# Editing a nanobody against a nuclear transport factor 2 family protein

The target, a nuclear transport factor 2 family protein from Acetobacteraceae: MDFAARKQLDPARRLQMLEDAEEIRWMKAYYAQVCDDKFTKDHVARPQEEIDAAVRPMVERVFAEDAVWGGSPNGEPPIQGREAIFQRLRISTWTFAMHYYVNPVIEVDGDRAHARWMLWEPCTAVDTNTAMWMSAVSEDDYIRTPAGWRLKNYVVHYKFLTPFDRPWTHR

The starting binder, a 115-residue nanobody: EVQLVESGGGLVQTGDSLRLSCAASGSTSYIFSMAWFRQAPGKQRELVARVIGGEFPYYADFAKVRFTISRDTAKQTVYLQMSSLRPEDTAVYYCAVVRYSQLYWGQGTQVTVSS

The two are predicted to dock like this:
């Protein structure tokens, strides 16, 4: 629905759509913050107990019970279910990472929503301890539950994943 | 635990080709990347090539024209196809695997390139 058409909607419905988009933006930011906070300022992983204490509440708040997580570049199949997602996300494949989800397009349709995010992610490779970077698109599906919005399907489409000093044109 | 076994090294002449293999066994779920490193006598170990998943290869400058890395995800095996070999490629070649955030090494396989 374009913005001109939105102006014709009942004010309460317009307010709900704005609040829905804000909750979805907050959920994505929360996911990114918890993932990034796995690492100290010295670019080493925090103790597993601290990681688990942050990741489990985030997984419970952000993901639907039967959610699918397809965020790994390593070719592994998508992961289904909150507990499996927790077990995946409590472990990092980098020694440092920052998730910049930017330029969202969020479309709310009743009790469902879709969001497309651009991802920019500096990170450190384990094997060489060297800077890497990636660009990707996140395609997310959301569902409204009695307890709030939940991420139902998370899929990442990588544009590139290269060492920082060998950018995307240097393969 | 992940166990890595390299094979395919040997003595060859300048201009020859070799194909190195590294099979991963044991706990092979969630292997993030597989790589080849090499170490010549008196030198530090250096990355030759890495593949993340099956689709994101990276090569050191000396390797990117002459060497090809590939991964067979069903066999959890990484290959290094080396062509136009030169005496300066003489080294022990090591397989490396990142599983989650842990790095595992193979025992190495010797490649010797004679004039």
């Amino acid at each position: 629905m374009d913005f001109a058409a939105r102006k014709q909607l009942d004010p309460a419905r317009r307010l709900q759509m704005l609040e829905d988009a804000e909750e979805i933006r907050w959920m994505k930011a929360y996911y990114a913050q918890v993932c990034d906070d796995k690492f100290t300022k010295d670019h080493v992983a925090r103790p597993q107990e601290e990681i688990d204490a942050a990741v489990r509440p985030m997984v419970e708040r952000v993901f639907a019970e039967d959610a699918v997580w397809g965020g790994s570049p390593n070719g592994e199949p998508p992961i289904q279910g909150r507990e499996a997602i927790f077990q995946r996300l409590r472990i990092s494949t980098w020694t440092f990472a920052m998730h910049y989800y930017v330029n969202p397009v969020i479309e709310v349709d009743g009790d469902r929503a879709h969001a497309r995010w651009m991802l920019w992610e500096p990170c450190t490779a384990v094997d060489t301890n060297t800077a890497m970077w990636m660009s990707a698109v996140s395609e997310d599906d959301y569902i409204r539950t009695p307890a709030g919005w939940r991420l139902k399907n998370y899929v990442v489409h990588y544009k590139f994943l290269t060492p920082f000093d060998r950018p995307w044109t240097h393969r | 635990e992940v166990q890595l076994v390299e094979s395919g090294g040997g003595l060859v002449q300048t201009g020859d080709s070799l194909r190195l293999s590294c099979a991963a066994s044991g706990s092979t779920s969630y292997i993030f990347s597989m790589a080849w490193f090499r170490q010549a006598p008196g030198k530090q170990r250096e990355l030759v090539a890495r593949v993340i998943g099956g689709e994101f290869p990276y090569y050191a400058d000396f390797a990117k024209v002459r060497f090809t890395i590939s991964r067979d995800t069903a066999k959890q095996t990484v290959y290094l196809q080396m062509s136009s070999l030169r005496p300066e490629d003489t080294a022990v070649y090591y397989c490396a695997v990142v599983r989650y955030s842990q790095l595992y090494w193979g025992q190495g396989t010797q490649v010797t390139v004679s004039s």

The site spans target loops, strands and a helix, and includes the target's Ile91 to Thr95, Ala125 to Thr128, and Tyr158 to Arg166. All structures and binding outcomes here are model predictions, not measurements. Numbering is sequential along each chain, without an antibody scheme.

Each candidate edits the nanobody and is compared with the baseline, the best design so far. The model cannot confidently place the starting baseline on the target.

## p.Tyr58Glu and p.Leu103Val

What happens with an acid in CDR2 and a smaller side chain in CDR3? Predicted affinity falls. Neither design docks convincingly, so no contact explains the difference.

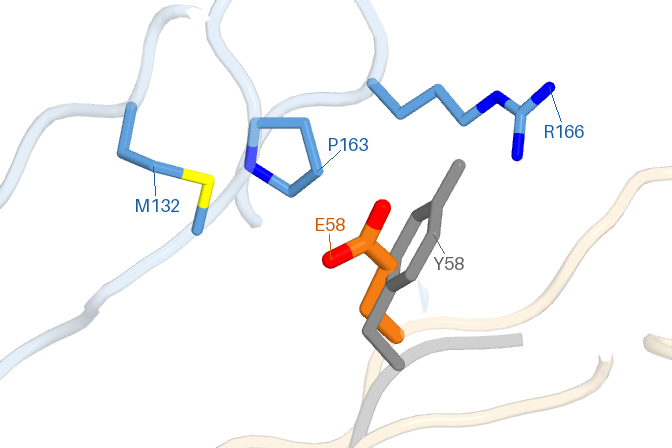
Close-up of p.Tyr58Glu with target Met132, Pro163 and Arg166, showing the old side chain in gray, the new in orange and target residues in blue. These views use one predicted model apiece and draw its polar contacts as dashes; the text goes by what most predictions agree on, which may be fewer bonds.

## p.Ser33Phe, p.Arg50Val, p.Gly53Met and p.Tyr59Arg

How do three hydrophobic replacements and a new arginine, across CDR1 and CDR2, fare? The candidate is less likely to bind, by the model. Its placement remains uncertain, and the baseline stays.

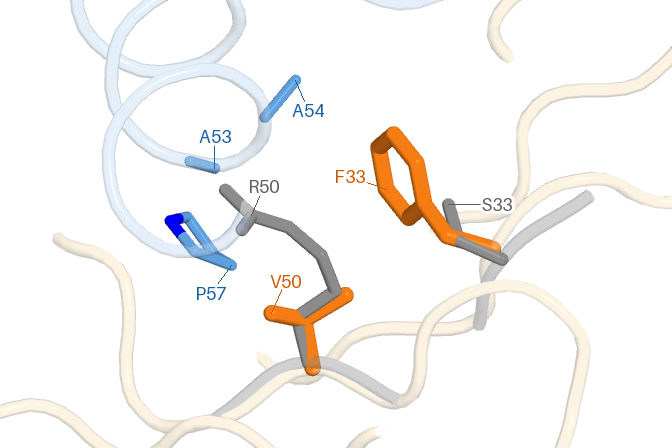
The p.Arg50Val and p.Ser33Phe edits with target Ala53, Ala54 and Pro57, the old binder overlaid on the new pose.

## p.Arg50Ser, p.Ile52Asn, p.Tyr59Met and p.Ser101Asn

What about mostly small, polar replacements in CDR2 and CDR3? Predicted affinity drops, again without a reliable pose to interpret.

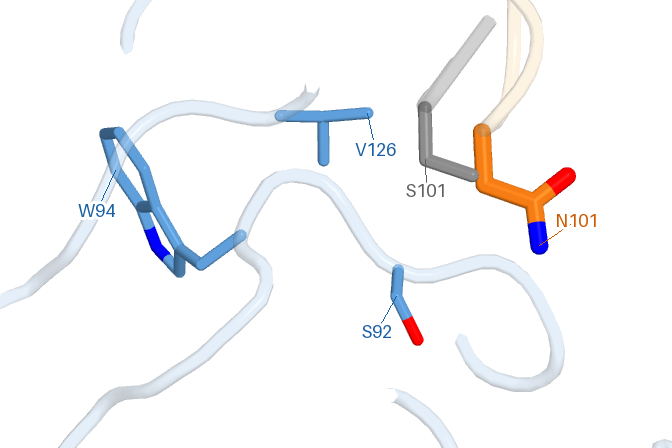
The p.Ser101Asn edit with target Ser92, Trp94 and Val126.

## p.Ser101Ile

How does the model respond when CDR3 trades a hydroxyl for a branched hydrocarbon? It rates binding less likely. With no settled interface, the cause is unclear.

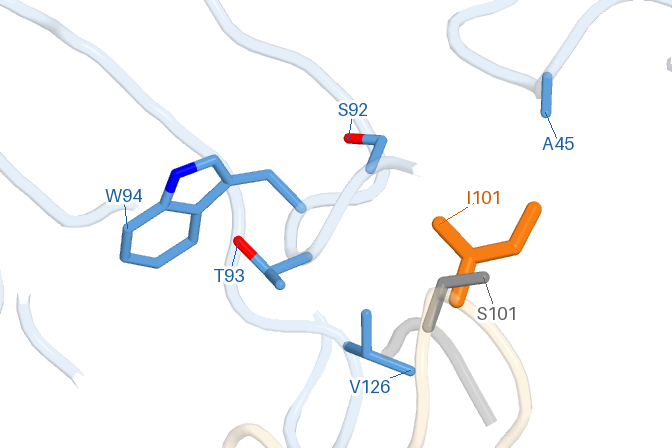
The p.Ser101Ile edit with target Ala45, Ser92, Thr93, Trp94 and Val126.

## p.Tyr30Ala, p.Ser33Leu and p.Ala35Lys

What if CDR1 loses a ring and gains a leucine and a positive charge? Predicted affinity falls and docking stays unresolved. The starting sequence remains the baseline.

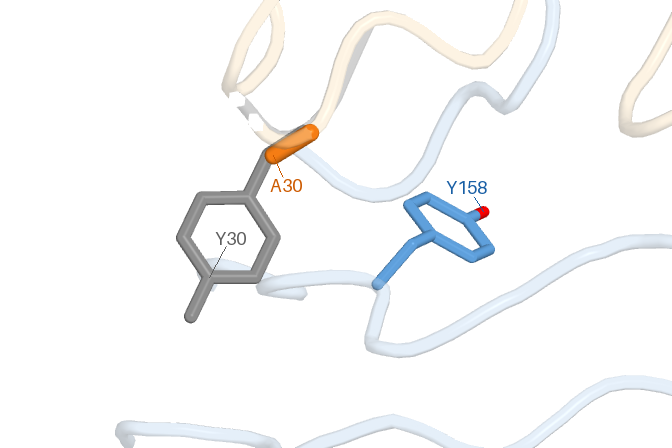
The p.Tyr30Ala edit with target Tyr158, the old binder overlaid on the new pose.

## p.Phe32Asn, p.Ile52Met, p.Gly53Leu and p.Tyr100Gly

What comes of removing rings from CDR1 and CDR3 while reshaping CDR2? This candidate is more likely to bind, by the model, and becomes the baseline.

A defined pose appears. The binder's Asn32 hydrogen-bonds to the backbone of target Thr93. Its Met52 rests against target Trp94 and Leu161, and its Leu53 against target Pro73, Tyr158 and Leu161, plausibly burying a hydrophobic patch. The binder's Gly100 just grazes target Ile91 to Thr93 and Val126. The four edits share the credit.

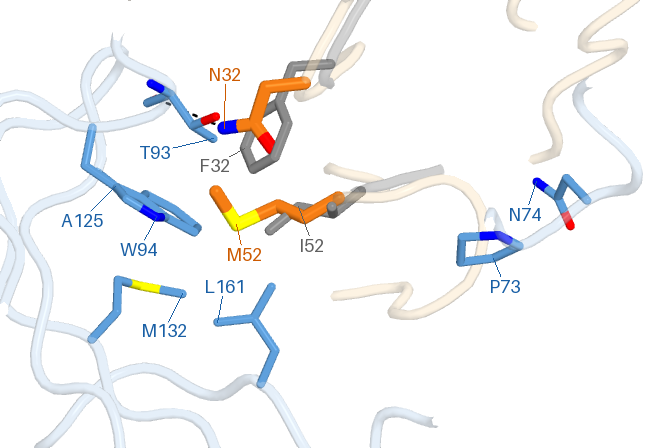
The p.Ile52Met and p.Phe32Asn edits with target Pro73, Asn74, Thr93, Trp94, Ala125, Met132 and Leu161.

## p.Tyr58Glu

What does this CDR2 glutamate do alone on the current baseline? Predicted affinity rises, and the edit is kept.

The tyrosine lay against target Pro163 and Arg166; glutamate keeps only the proline contact. A negative charge near that arginine may help, although no salt bridge appears in this pose. The first candidate carried this edit too, but with another edit and no reliable interface.

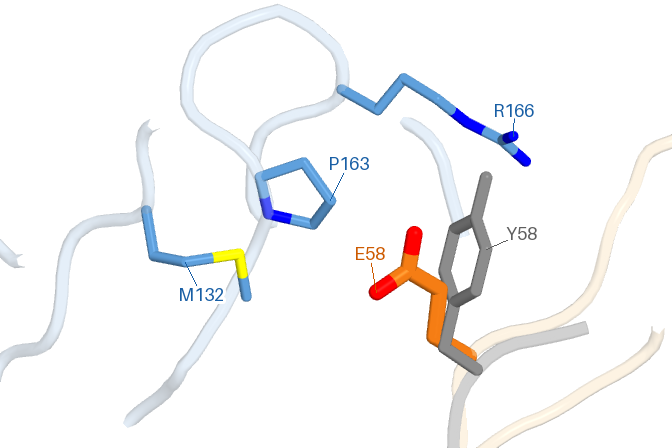
The p.Tyr58Glu edit with target Met132, Pro163 and Arg166.

## p.Tyr59Gln, p.Ser101Ile and p.Leu103Val

How does a CDR2 glutamine combine with two branched CDR3 residues? The model finds binding more likely, so all three carry forward.

The binder's Ile101 exchanges a backbone hydrogen bond with target Ser92 for packing against target Ser92, Thr95 and Val126. Its Val103 reaches target Val126 as well as Asp127, which leucine already touched. Position 59 loses its backbone hydrogen bond to target Arg166, but the binder's Glu58 gains a salt bridge there, and its Leu53 meets target Trp94. Since p.Ser101Ile alone lowered predicted affinity earlier, its value seems to depend on context.

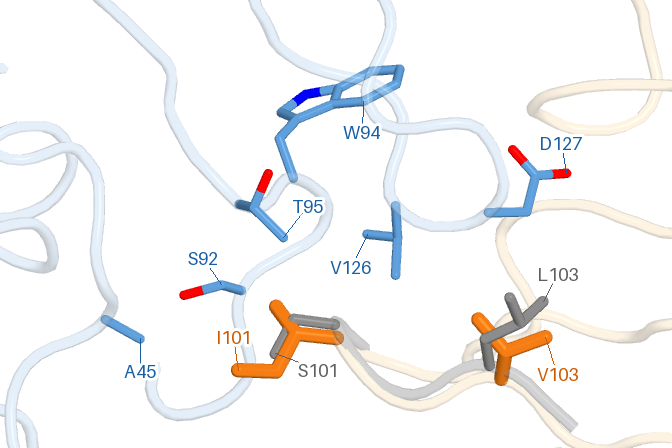
The p.Ser101Ile and p.Leu103Val edits with target Ala45, Ser92, Trp94, Thr95, Val126 and Asp127.

## p.Ile31Lys, p.Arg50Lys, p.Met52Leu and p.Gly100Leu

What follows from two lysines and two leucines across the CDRs? Predicted affinity falls sharply, and the baseline stands.

The pose dissolves. The binder's Arg50 had formed a salt bridge with target Asp127 and a hydrogen bond with target Thr128, a geometry lysine may not reproduce. Leucine at 100 could also crowd target Ile91 and Ser92. No edit can be singled out.

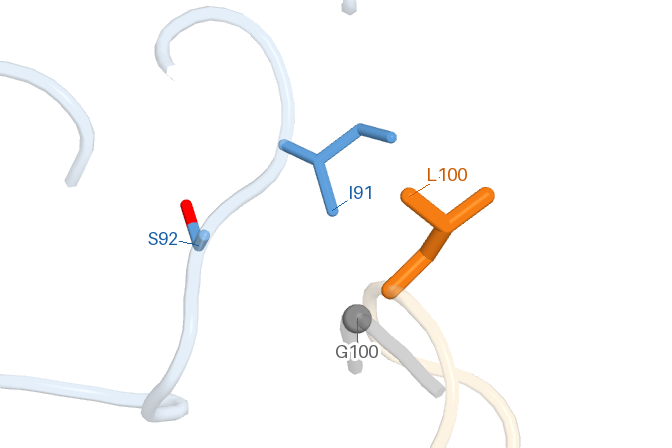
The p.Gly100Leu edit with target Ile91 and Ser92, the variant overlaid on the earlier pose.

## p.Tyr30His, p.Ser33Arg, p.Arg50Leu and p.Phe56Ile

What if an arginine moves from CDR2 to CDR1 and two aromatic residues shrink? Binding becomes far less likely, by the model, and the placement is lost.

Leucine cannot replace Arg50's salt bridge. The binder also gives up Tyr30, which leaned on target Arg88 and Ile91, and Phe56, which covered target Tyr158, Phe160 and Leu161. Any of these could contribute.

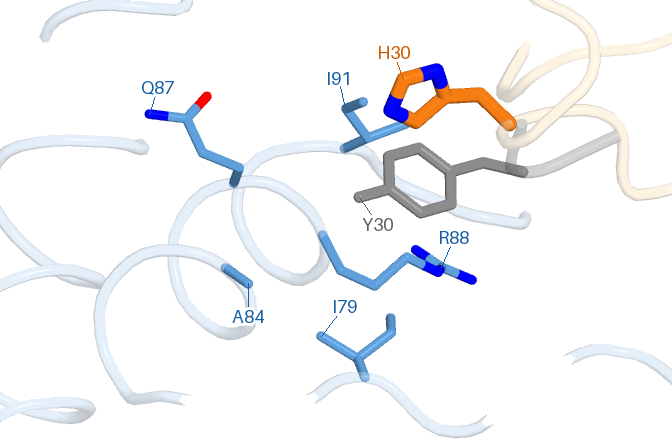
The p.Tyr30His edit with target Ile79, Ala84, Gln87, Arg88 and Ile91, the variant overlaid on the earlier pose.

## p.Arg50Ser, p.Met52Glu and p.Pro57Glu

How does a more acidic CDR2 fare? Predicted affinity plunges, leaving no dependable pose.

Serine removes the charge paired with target Asp127, while glutamate at 52 would face the hydrophobic target residues Trp94 and Leu161. Both seem costly. The binder's Pro57 had only brushed target Arg171.

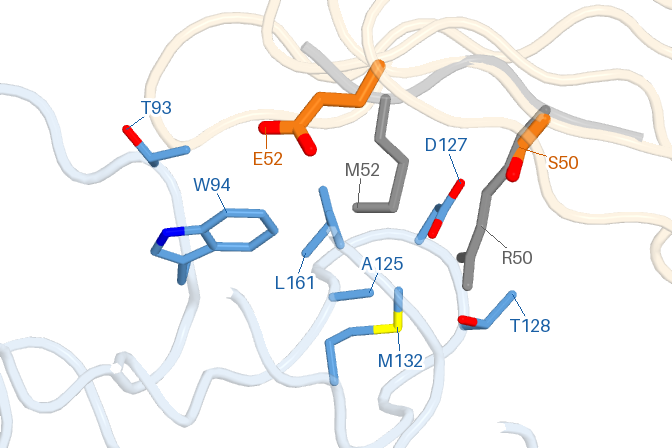
The p.Met52Glu and p.Arg50Ser edits with target Thr93, Trp94, Ala125, Asp127, Thr128, Met132 and Leu161, the variant overlaid on the earlier pose.

## p.Ser33Arg, p.Leu53Glu, p.Gly100Asn and p.Gln102Glu

What do charged and polar replacements across all three CDRs do? The model judges binding much less likely and no longer settles on a pose.

The binder's Leu53 had nestled among target Trp94, Tyr158 and Leu161, where burying a charge is probably unfavorable. The other three positions made only glancing contacts, though larger side chains at 33 and 100 might not fit.

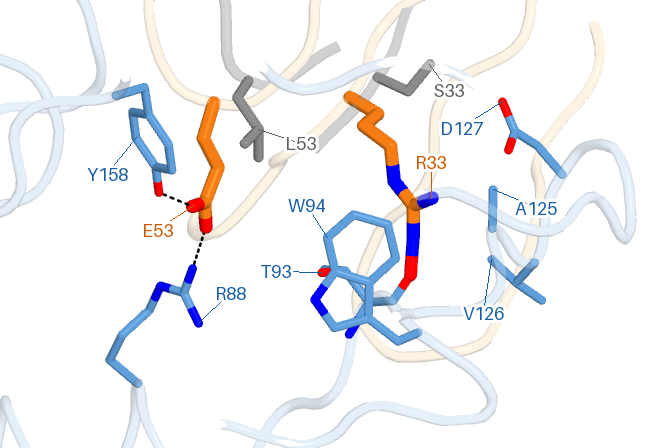
The p.Leu53Glu and p.Ser33Arg edits with target Arg88, Thr93, Trp94, Ala125, Val126, Asp127 and Tyr158.

## p.Phe56Met

What happens when this CDR2 ring becomes a flexible hydrophobic chain? Predicted affinity falls steeply, and the edit is dropped.

Phenylalanine lay against target Tyr158, Phe160 and Leu161; with methionine, the docking becomes uncertain. On this baseline, methionine apparently cannot stand in for the ring.

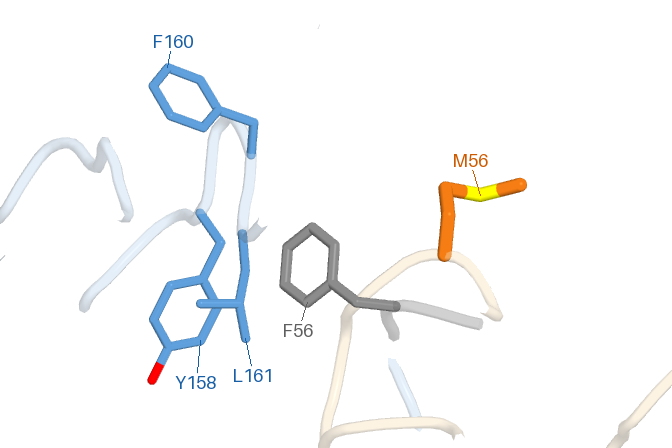
The p.Phe56Met edit with target Tyr158, Phe160 and Leu161, the variant overlaid on the earlier pose.

## p.Arg99Lys

What about swapping one positive charge for another in CDR3? The candidate is less likely to bind, by the model, so arginine stays.

Neither residue touches the target consistently. Elsewhere, binder Glu55 leaves target Asn74 and binder Ile101 leaves target Ser92, while binder Leu53 and Gln59 regain contacts with target Pro73 and Arg166, respectively. These mixed shifts do not explain the fall.

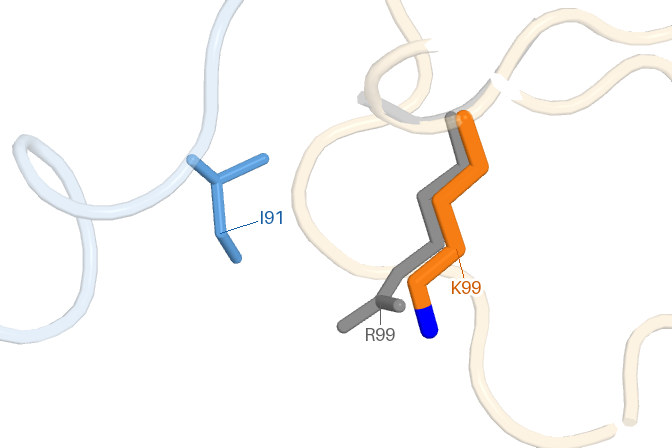
The p.Arg99Lys edit with target Ile91.

## p.Phe56Met and p.Pro57Ala

How does methionine at 56 fare with alanine next door? Predicted affinity rises, and both edits join the baseline.

The binder's Met56 now covers the same target residues as phenylalanine: Tyr158, Phe160 and Leu161. Its Ala57 has no lasting contact, but its Gln59 backbone hydrogen-bonds to target Arg166 and its Lys64 meets target Arg171. Binder Ile101 loses target Ser92. Comparison with p.Phe56Met alone shows that p.Pro57Ala reverses the outcome, perhaps by freeing the backbone to seat methionine.

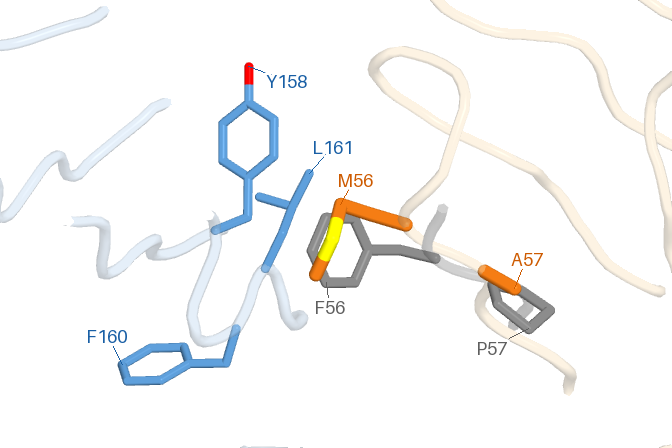
The p.Phe56Met and p.Pro57Ala edits with target Tyr158, Phe160 and Leu161.

## What this target wants

That last candidate is the best overall, far more likely to bind than the start, by the model, though its interface is only moderately certain.

Its sequence: EVQLVESGGGLVQTGDSLRLSCAASGSTSYINSMAWFRQAPGKQRELVARVMLGEMAEQADFAKVRFTISRDTAKQTVYLQMSSLRPEDTAVYYCAVVRGIQVYWGQGTQVTVSS

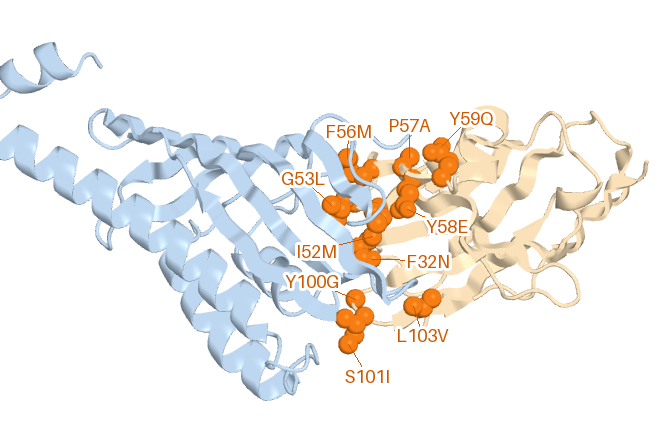
The final complex, with the target pale blue, the binder pale orange and side chains that differ from the start as orange spheres.

The predictions favor hydrophobic CDR2 residues, Met52, Leu53 and Met56, over the patch formed by target Trp94, Tyr158, Phe160 and Leu161. In CDR3, they favor branched Ile101 and Val103 against target Val126, with tiny Gly100 nearby. In CDR1, Tyr30 covers target Ile79, Arg88 and Ile91, while Asn32 bonds to the backbone of target Thr93.

Complementary charges surround this core: binder Arg50 pairs with target Asp127, binder Glu58 and framework Asp61 with target Arg166, and framework Arg71 with target Glu76.

The predictions disfavor methionine at 56 beside proline at 57, and lysine at 99. They also argue against acids at 52 or 53 and against replacing Arg50, although those edits were only tried in combination with others.